Engineer: What surface does this minibinder cover?

Analyst: A patch of bacterial thiosulfate sulfurtransferase that includes several arginines, a glycine-rich loop and helices with nonpolar side chains. All structures and binding outcomes here are computed, not measured.

Engineer: The target sequence is: MSRERDVITAEQLLARFEAGEPPILLDIRFSPRGPDLRPQYEAGHIPGARFVDLAGQLAGEGGGTAGRRPLPDPADLQETLRSLGIDDDSEVVVYDDNSGLSAGRGWWVLTWAGLEHVRLLDGGYAAWLAAGGGVSAEEPPPATRGTVSVRPGALPVLDADGAAGLPDEGVLLDARGESAYLGGPREPGAAPTGHIPGALEAGTRANLDERGLLRPEPELRERFASLGVAAGTKVGAYCGGGVAAAHEVLVLRTLGIEASLFVGSWSAWSADPSRPVATGSRP

The 68-residue starting binder is: VSNDDDWDDGDFDDEDDEWDDEDWLLRRLRILMLLLRRLMENPGADEWLIRRVKRRLRKLLREYEQAQ

Computed backbone of the complex, before any changes:
């Protein structure tokens, strides 16, 4: 089934532990402002999980029109994945403490790198705890070094020109919250606020229920259909820094809809003064 | 001096995103409270770990209160 390719439930993960066959687990807790959330991982994590620093390991150096969280250098990513004990055929589960919004970037980057068995934990660490999952505060011993060969390009990307043109031939989704989409009055000299002209508001958290679990597939299909998105539609997604939109790409993929990620997102778009900005509820 | 005055100040792309608001702090508080409950219910739980979780919970509560 399509959803089970990319998503694992807390109950399914528990069953893997009970069978003595847990996957490689990556804890990808992230705060855009920093500091790094390693102390939260140290306070408790899924047994055997290794912490991944999203900004340092799942992103390259940001700035300007590259955006805040560009993709990592493939050679650096390969080194990181090998240090985590990852081989080409490894099963990897990614999770966070924010309903998958940062772990979704982990899923995206690893899948883009050519890994075929990467799944997001539905509901993240909170769902694991609620299901009665175990807790560890011990960092696992260093992994036996893995052998993965990173081959980037397994997921589609957009650059800013591609994002600008996409509303003419498909649908560009803004995966941020509605307040970010609408924009508003800013102090003189402040950075532009608003959205990419033609983009539709499609905040990725609305794909989740109050517990941070993915909504049922029929509800998600209805939501995206209301935005003009169906199988075969050309779809792109962006957010602020290319992190939360990766979660939206994952959600669409569980519905059989391929979406391109504009990795530079709003941070790249708004850094270029030649790019137009739309405000309010209109595309 | 702060990290936000040269490169990311005022132009932080997640300003109105779900990352940086009180809902984010509440979700983190909820997770620490769930974790603490699980540890307190386990008679074999490491008391040093319980103390670390309590310390982090208190720190996060202060951050939440200051954000009010």
């Amino acid at each position: 089934m399509s959803r089970e390719r990319d998503v694992i439930t807390a109950e399914q993960l528990l069953a893997r532990f009970e069978a003595g066959e847990p996957p490689i687990l990556l804890d990808i807790r992230f705060s855009p402002r920093g500091p790094d959330l390693r102390p939260q991982y140290e306070a408790g994590h899924i047994p055997g999980a290794r912490f991944v620093d999203l900004a340092g390991q799942l992103a390259g150096e940001g700035g300007g029109t590259a955006g805040r969280r560009p993709l990592p250098d493939p050679a650096d990513l390969q080194e990181t994945l090998r240090s985590l004990g990852i081989d080409d055929d490894s099963e990897v589960v990614v999770y966070d403490d924010n309903s998958g919004l940062s772990a979704g970037r982990g899923w995206w980057v690893l899948t883009w790198a050519g890994l075929e068995h990467v799944r997001l934990l539905d509901g993240g660490y909170a769902a694991w705890l609620a299901a009665g999952g175990g807790v560890s505060a011990e960092e696992p011993p260093p992994a036996t070094r893995g052998t993965v060969s990173v081959r980037p390009g397994a997921l589609p990307v957009l650059d800013a020109d591609g994002a600008a043109g996409l509303p003419d031939e498909g649908v560009l989704l803004d995966a941020r919250g509605e307040s970010a989409y609408l924009g508003g009055p800013r102090e003189p000299g402040a950075a532009p606020t608003g959205h990419i002209p033609g983009a539709l508001e499609a905040g990725t958290r609305a794909n989740l229920d109050e517990r941070g679990l993915l909504r049922p597939e029929p509800e998600l299909r209805e939501r995206f259909a209301s935005l003009g998105v169906a199988a075969g539609t050309k779809v792109g997604a962006y957010c602020g820094g290319g992190v939360a939109a990766a979660h939206e790409v994952l959600v669409l993929r569980t519905l059989g809809i391929e979406a391109s990620l504009f990795v530079g997102s709003w941070s790249a778009w708004s850094a270029d003064p030649s790019r137009p900005v739309a405000t309010g509820s209109r595309p | 001096v702060s990290n936000d005055d040269d490169w990311d100040d005022g132009d932080f792309d997640d300003e109105d995103d779900e990352w940086d608001d009180e809902d984010w702090l509440l979700r983190r508080l909820r997770i620490l409270m769930l974790l603490l409950r699980r540890l307190m219910e386990n008679p074999g739980a490491d008391e040093w770990l319980i103390r670390r979780v309590k310390r982090r919970l208190r720190k996060l509560l202060r951050e939440y209160e200051q954000a009010q």

Each design edits the parent, meaning the best binder so far. What about leucine 34 to glutamine, in the binder's first helix?

Analyst: The parent has no reliable pose, so Leu34 has no assignable partners. The design ranks worse. It cannot be placed either, so contacts offer no explanation.

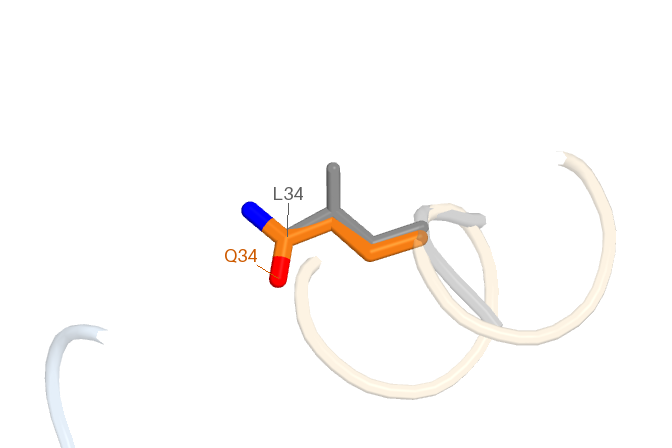
Leucine 34 to glutamine, with the old side chain gray and the new orange; target residues, blue in other close-ups, are too distant to draw. Here and below, any dashes link polar atoms that lie close in one sampled model; the text follows the consensus of the predictions, so the two can differ.

Engineer: Aspartate 20 to glutamate in the binder's loop, with isoleucine 31 to leucine in its first helix?

Analyst: Predicted binding is reduced. The placement stays uncertain, and neither edit can be singled out.

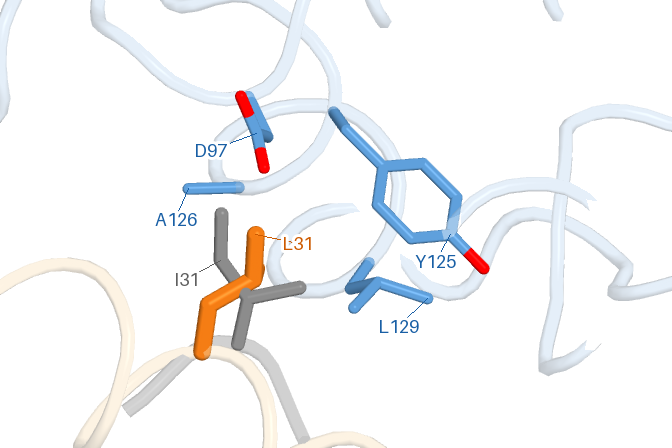
Isoleucine 31 to leucine, with target Asp97, Tyr125, Ala126 and Leu129.

Engineer: Glutamate 18 to arginine, in the loop?

Analyst: It ranks about the same despite the charge reversal, still without a dependable pose.

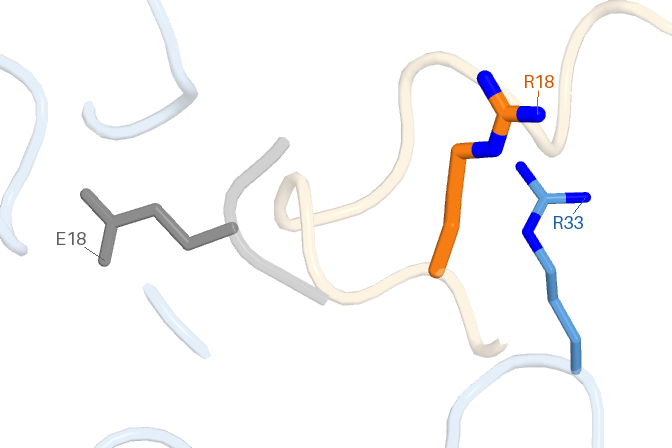
Glutamate 18 to arginine, with target Arg33.

Engineer: And glutamate 18 to glutamine?

Analyst: Predicted binding is essentially unchanged. With no settled interface, this says little about what the position needs.

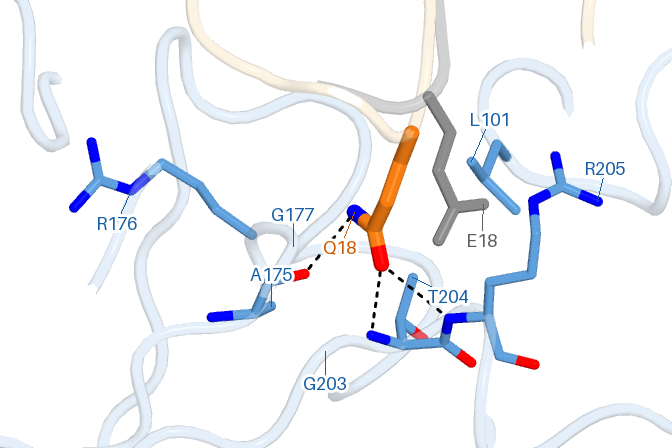
Glutamate 18 to glutamine, with target residues including Leu101, Arg176 and Arg205.

Engineer: Glutamate 18 to aspartate, plus leucine 34 to tryptophan?

Analyst: This design is less likely to bind, by the model. A shorter acid and a bulky ring leave the pose unresolved.

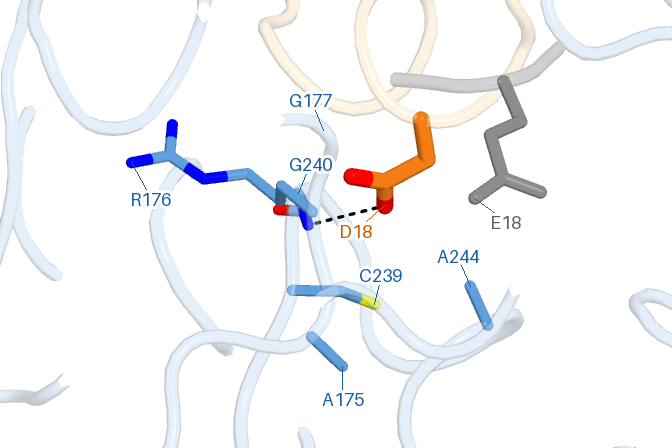
Glutamate 18 to aspartate, with target residues including Arg176, Cys239 and Gly240.

Engineer: Aspartate 16 to glutamate in the loop, with leucine 34 to phenylalanine?

Analyst: It ranks worse, again with no trustworthy pose. Every replacement of Leu34 has accompanied a decline, suggesting leucine suits the position, though only glutamine appears alone.

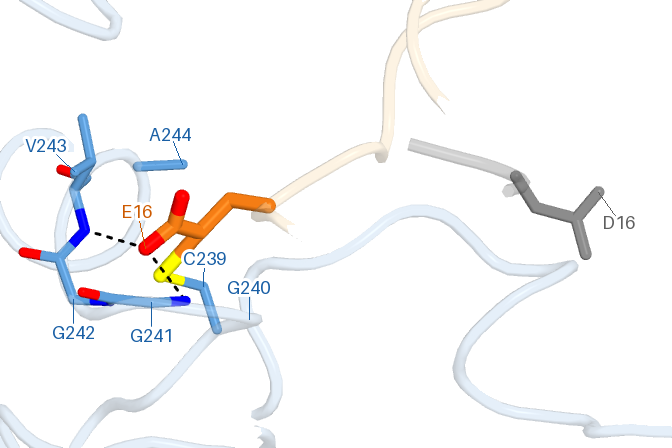
Aspartate 16 to glutamate, with target Cys239 through Ala244.

Engineer: Aspartate 14 to isoleucine, also in the loop?

Analyst: The ranking hardly moves, and the binder remains unplaced. The starting sequence is still the parent.

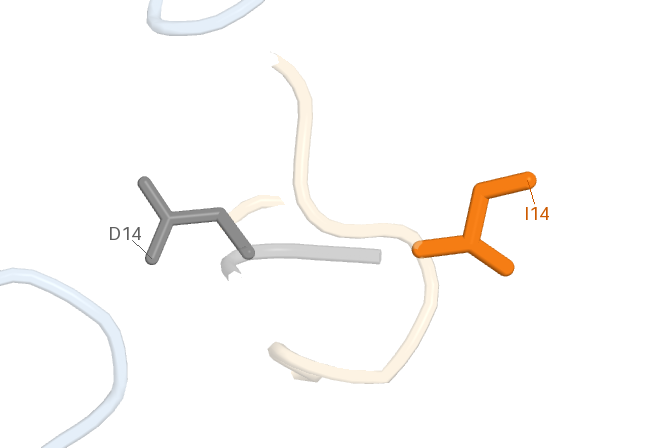
Aspartate 14 to isoleucine, with no target residue near enough to draw.

Engineer: Aspartate 5 to leucine in the loop, with arginine 27 to aspartate in the first helix?

Analyst: Predicted binding is improved, and this becomes the parent. A credible pose emerges: binder Asp27 rests against target Asn98, hydrogen-bonds to Ser99 and forms a salt bridge with Arg205. Binder Leu5 has no consistent partner. An acid plausibly turns repulsion from target Arg205 into attraction, but the two edits are never separated.

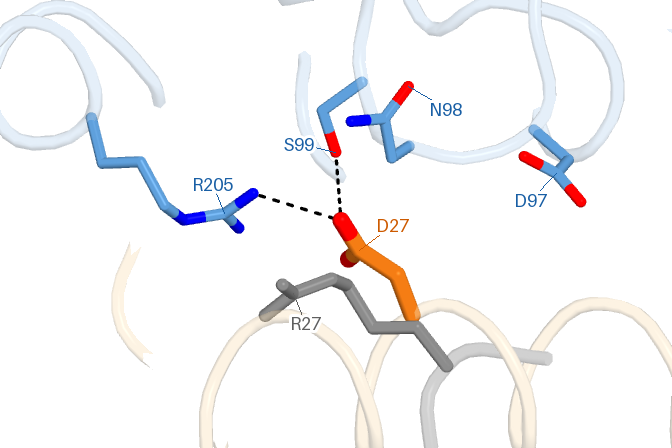
Arginine 27 to aspartate, with target Asp97, Asn98, Ser99 and Arg205.

Engineer: Phenylalanine 12 to tyrosine, with aspartate 16 to glutamate?

Analyst: In the parent's loop, Phe12 lies against target Arg68, which binder Asp16 only grazes. Predicted binding is about the same, so the parent stays. Binder Tyr12 finds no lasting contact, while binder Glu16 and Glu15 form salt bridges with target Arg33 and Arg68, respectively. Gains and losses may cancel.

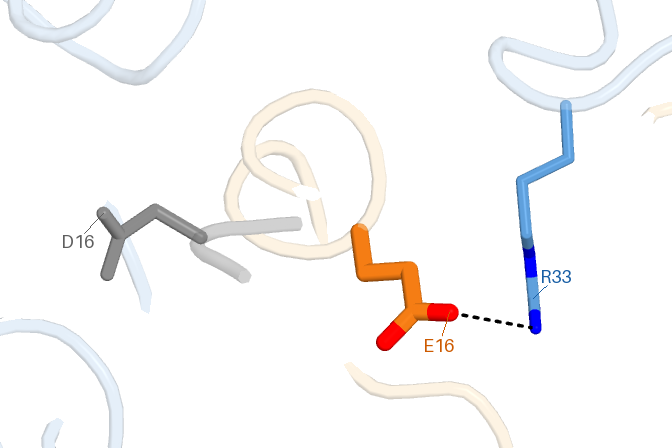
Aspartate 16 to glutamate, with target Arg33.

Engineer: Glutamate 18 to alanine, with leucine 35 to lysine?

Analyst: Binder Glu18 nestles against target Pro32 and the glycine-rich loop, hydrogen-bonding to the backbone of Gly241, Gly242 and Ala244. Leu35, in the binder's first helix, touches target Val135. The design ranks far worse and loses its defined pose. Alanine's side chain cannot accept hydrogen bonds, and lysine brings charge to a nonpolar contact; either or both could be responsible.

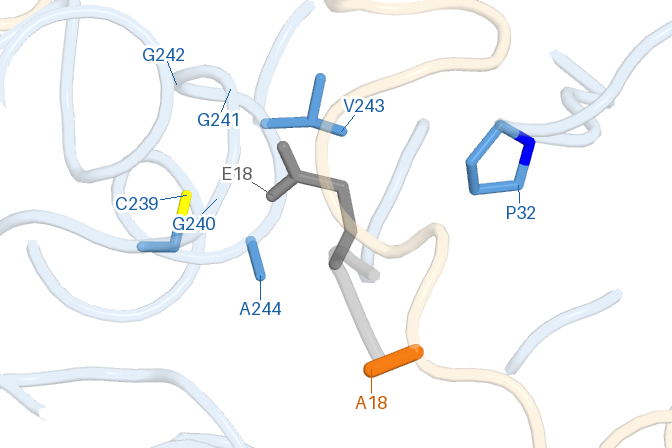
Glutamate 18 to alanine, with target Pro32 and Cys239 through Ala244.

Engineer: Arginine 56 to methionine, in the second helix?

Analyst: Binder Arg56 just brushes target Gln40. The design is expected to be a stronger binder and becomes the parent. Met56 fits against target Gln40 and Ala43, and binder Glu15 and Arg52 gain salt bridges to target Arg68 and Glu42, respectively. A flexible, uncharged side chain probably suits that helix surface better.

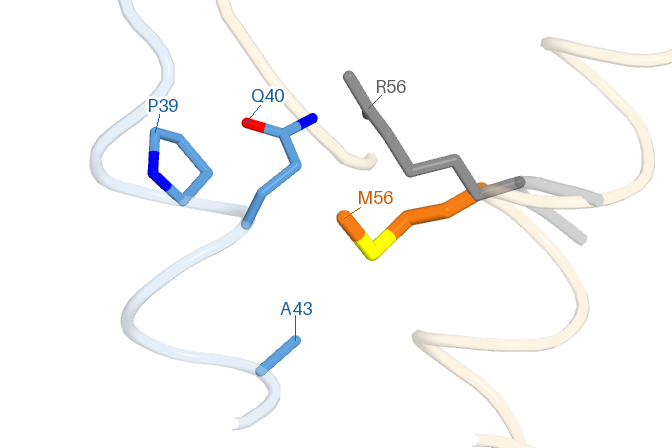
Arginine 56 to methionine, with target Pro39, Gln40 and Ala43.

Engineer: Phenylalanine 12 to tryptophan, with glutamate 15 to leucine?

Analyst: Binder Phe12 now skims target Arg33, and binder Glu15 pairs with target Arg68. Predicted binding is weaker. Neither new residue holds a contact, the pose shifts, and binder Asp17 loses its salt bridge to target Arg176. Greasy side chains may fit poorly among these arginines.

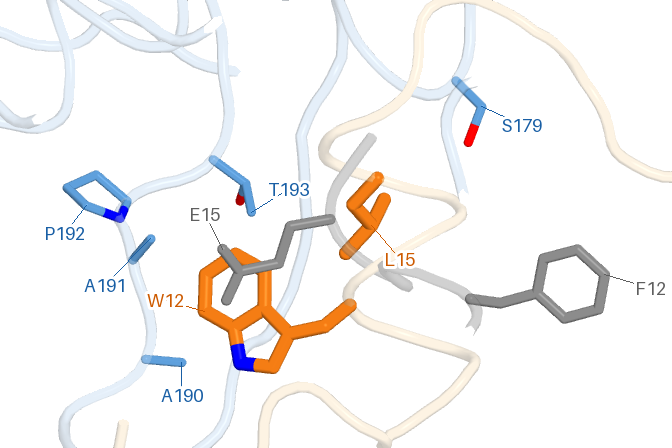
Glutamate 15 to leucine and phenylalanine 12 to tryptophan, with target Ser179 and Ala190 through Thr193.

Engineer: Tryptophan 19 to tyrosine, in the loop?

Analyst: Binder Trp19 covers target Phe30, Pro32, Leu101 and Val243. This one ranks worse. Tyrosine meets target Pro32 and Asn98 instead, and binder Asp17 and Glu18 lose their salt bridges to target Arg176 and Arg69. The larger ring likely spans the nonpolar patch and steadies the neighboring acids.

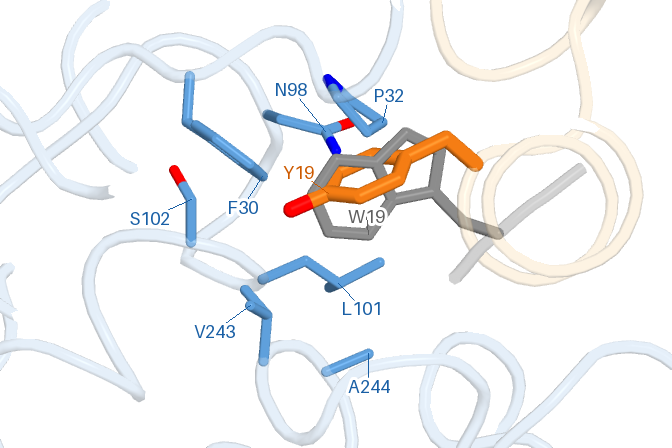
Tryptophan 19 to tyrosine, with target residues including Phe30, Pro32, Asn98, Leu101 and Val243.

Engineer: Phenylalanine 12 to aspartate, with isoleucine 31 to threonine?

Analyst: Binder Phe12 has that glancing contact with target Arg33, while binder Ile31 sits on target Asp97, Tyr125 and Ala126. By the model, the design is more likely to bind, and both edits carry forward. Asp12 lightly touches target Arg68 and Ala191, and binder Thr31 keeps target Asp97 and Tyr125. Binder Leu35 gains target Leu129, though binder Glu15 loses its salt bridge. Extra negative charge may suit the arginines, or the smaller threonine may let the helix settle; their shares are unknown.

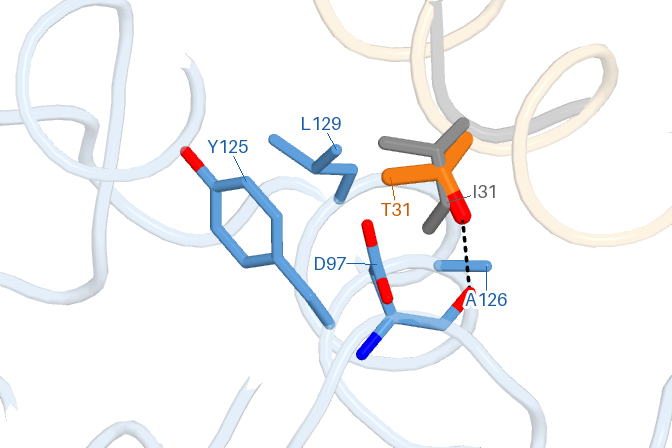
Isoleucine 31 to threonine, with target Asp97, Tyr125, Ala126 and Leu129.

Engineer: Aspartate 16 to methionine, with glutamate 18 to alanine?

Analyst: Binder Asp16 now forms salt bridges with target Arg68 and Arg69. Binder Glu18 also pairs with Arg69 and hydrogen-bonds to the target backbone from Gly241 through Ala244. Predicted binding is reduced. The pose shifts, leaving the methionine on target Pro32 and the alanine scarcely reaching Arg176 and Gly177. Losing the acids' polar network is the likely cause, though neither edit is isolated.

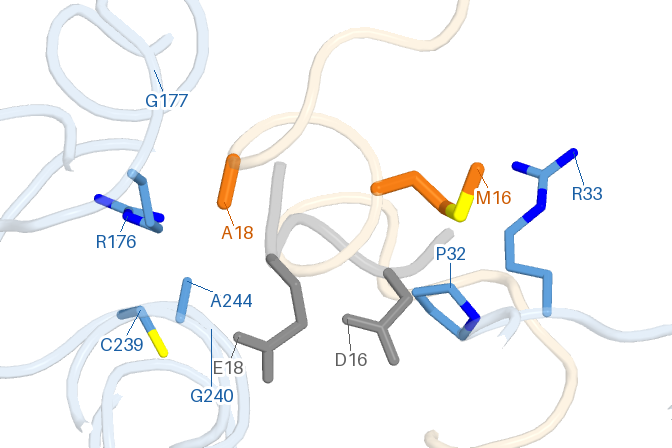
Aspartate 16 to methionine and glutamate 18 to alanine, with target residues including Pro32, Arg176 and Gly177.

Engineer: Which design is best overall?

Analyst: The one combining aspartate 5 to leucine, phenylalanine 12 to aspartate, arginine 27 to aspartate, isoleucine 31 to threonine and arginine 56 to methionine. It ranks far better than the start and has a confidently predicted interface.

Its sequence is: VSNDLDWDDGDDDDEDDEWDDEDWLLDRLRTLMLLLRRLMENPGADEWLIRRVKRMLRKLLREYEQAQ

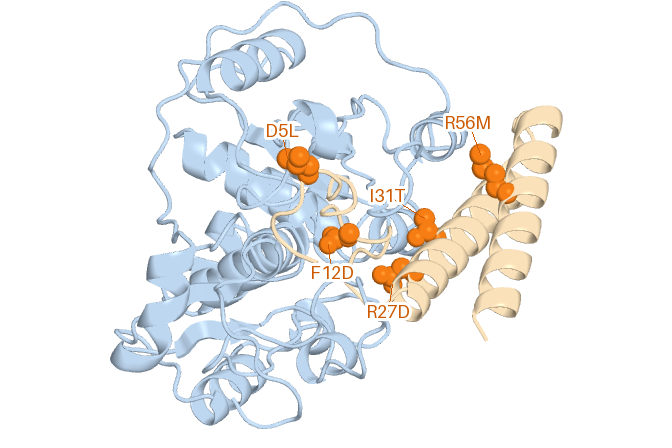
The final complex, with the target pale blue, the binder pale orange and side chains that differ from the start as orange spheres.

Engineer: What does this target want from a binder?

Analyst: The predictions favor acids facing its arginines: binder Asp16 at target Arg68 and Arg69, binder Asp17 at Arg176, binder Asp21 at Arg33, and binder Asp23 and Asp27 at Arg205. Once the binder is seated, they favor glutamate at 18 to reach the backbone of the glycine-rich loop, and tryptophan at 19 to cover the adjoining nonpolar patch.

Along the binder's helices, the favored design has a small threonine at 31, leucines at 34 and 35 around target Leu129, and leucine at 49 and methionine at 56 around target Ala43. The predictions argue against shrinking binder Trp19 to tyrosine or replacing Leu34. Less firmly, since the evidence comes from paired edits, they also discourage positive charge at 27 or 35 and nonpolar replacements for the acids at 15, 16 and 18.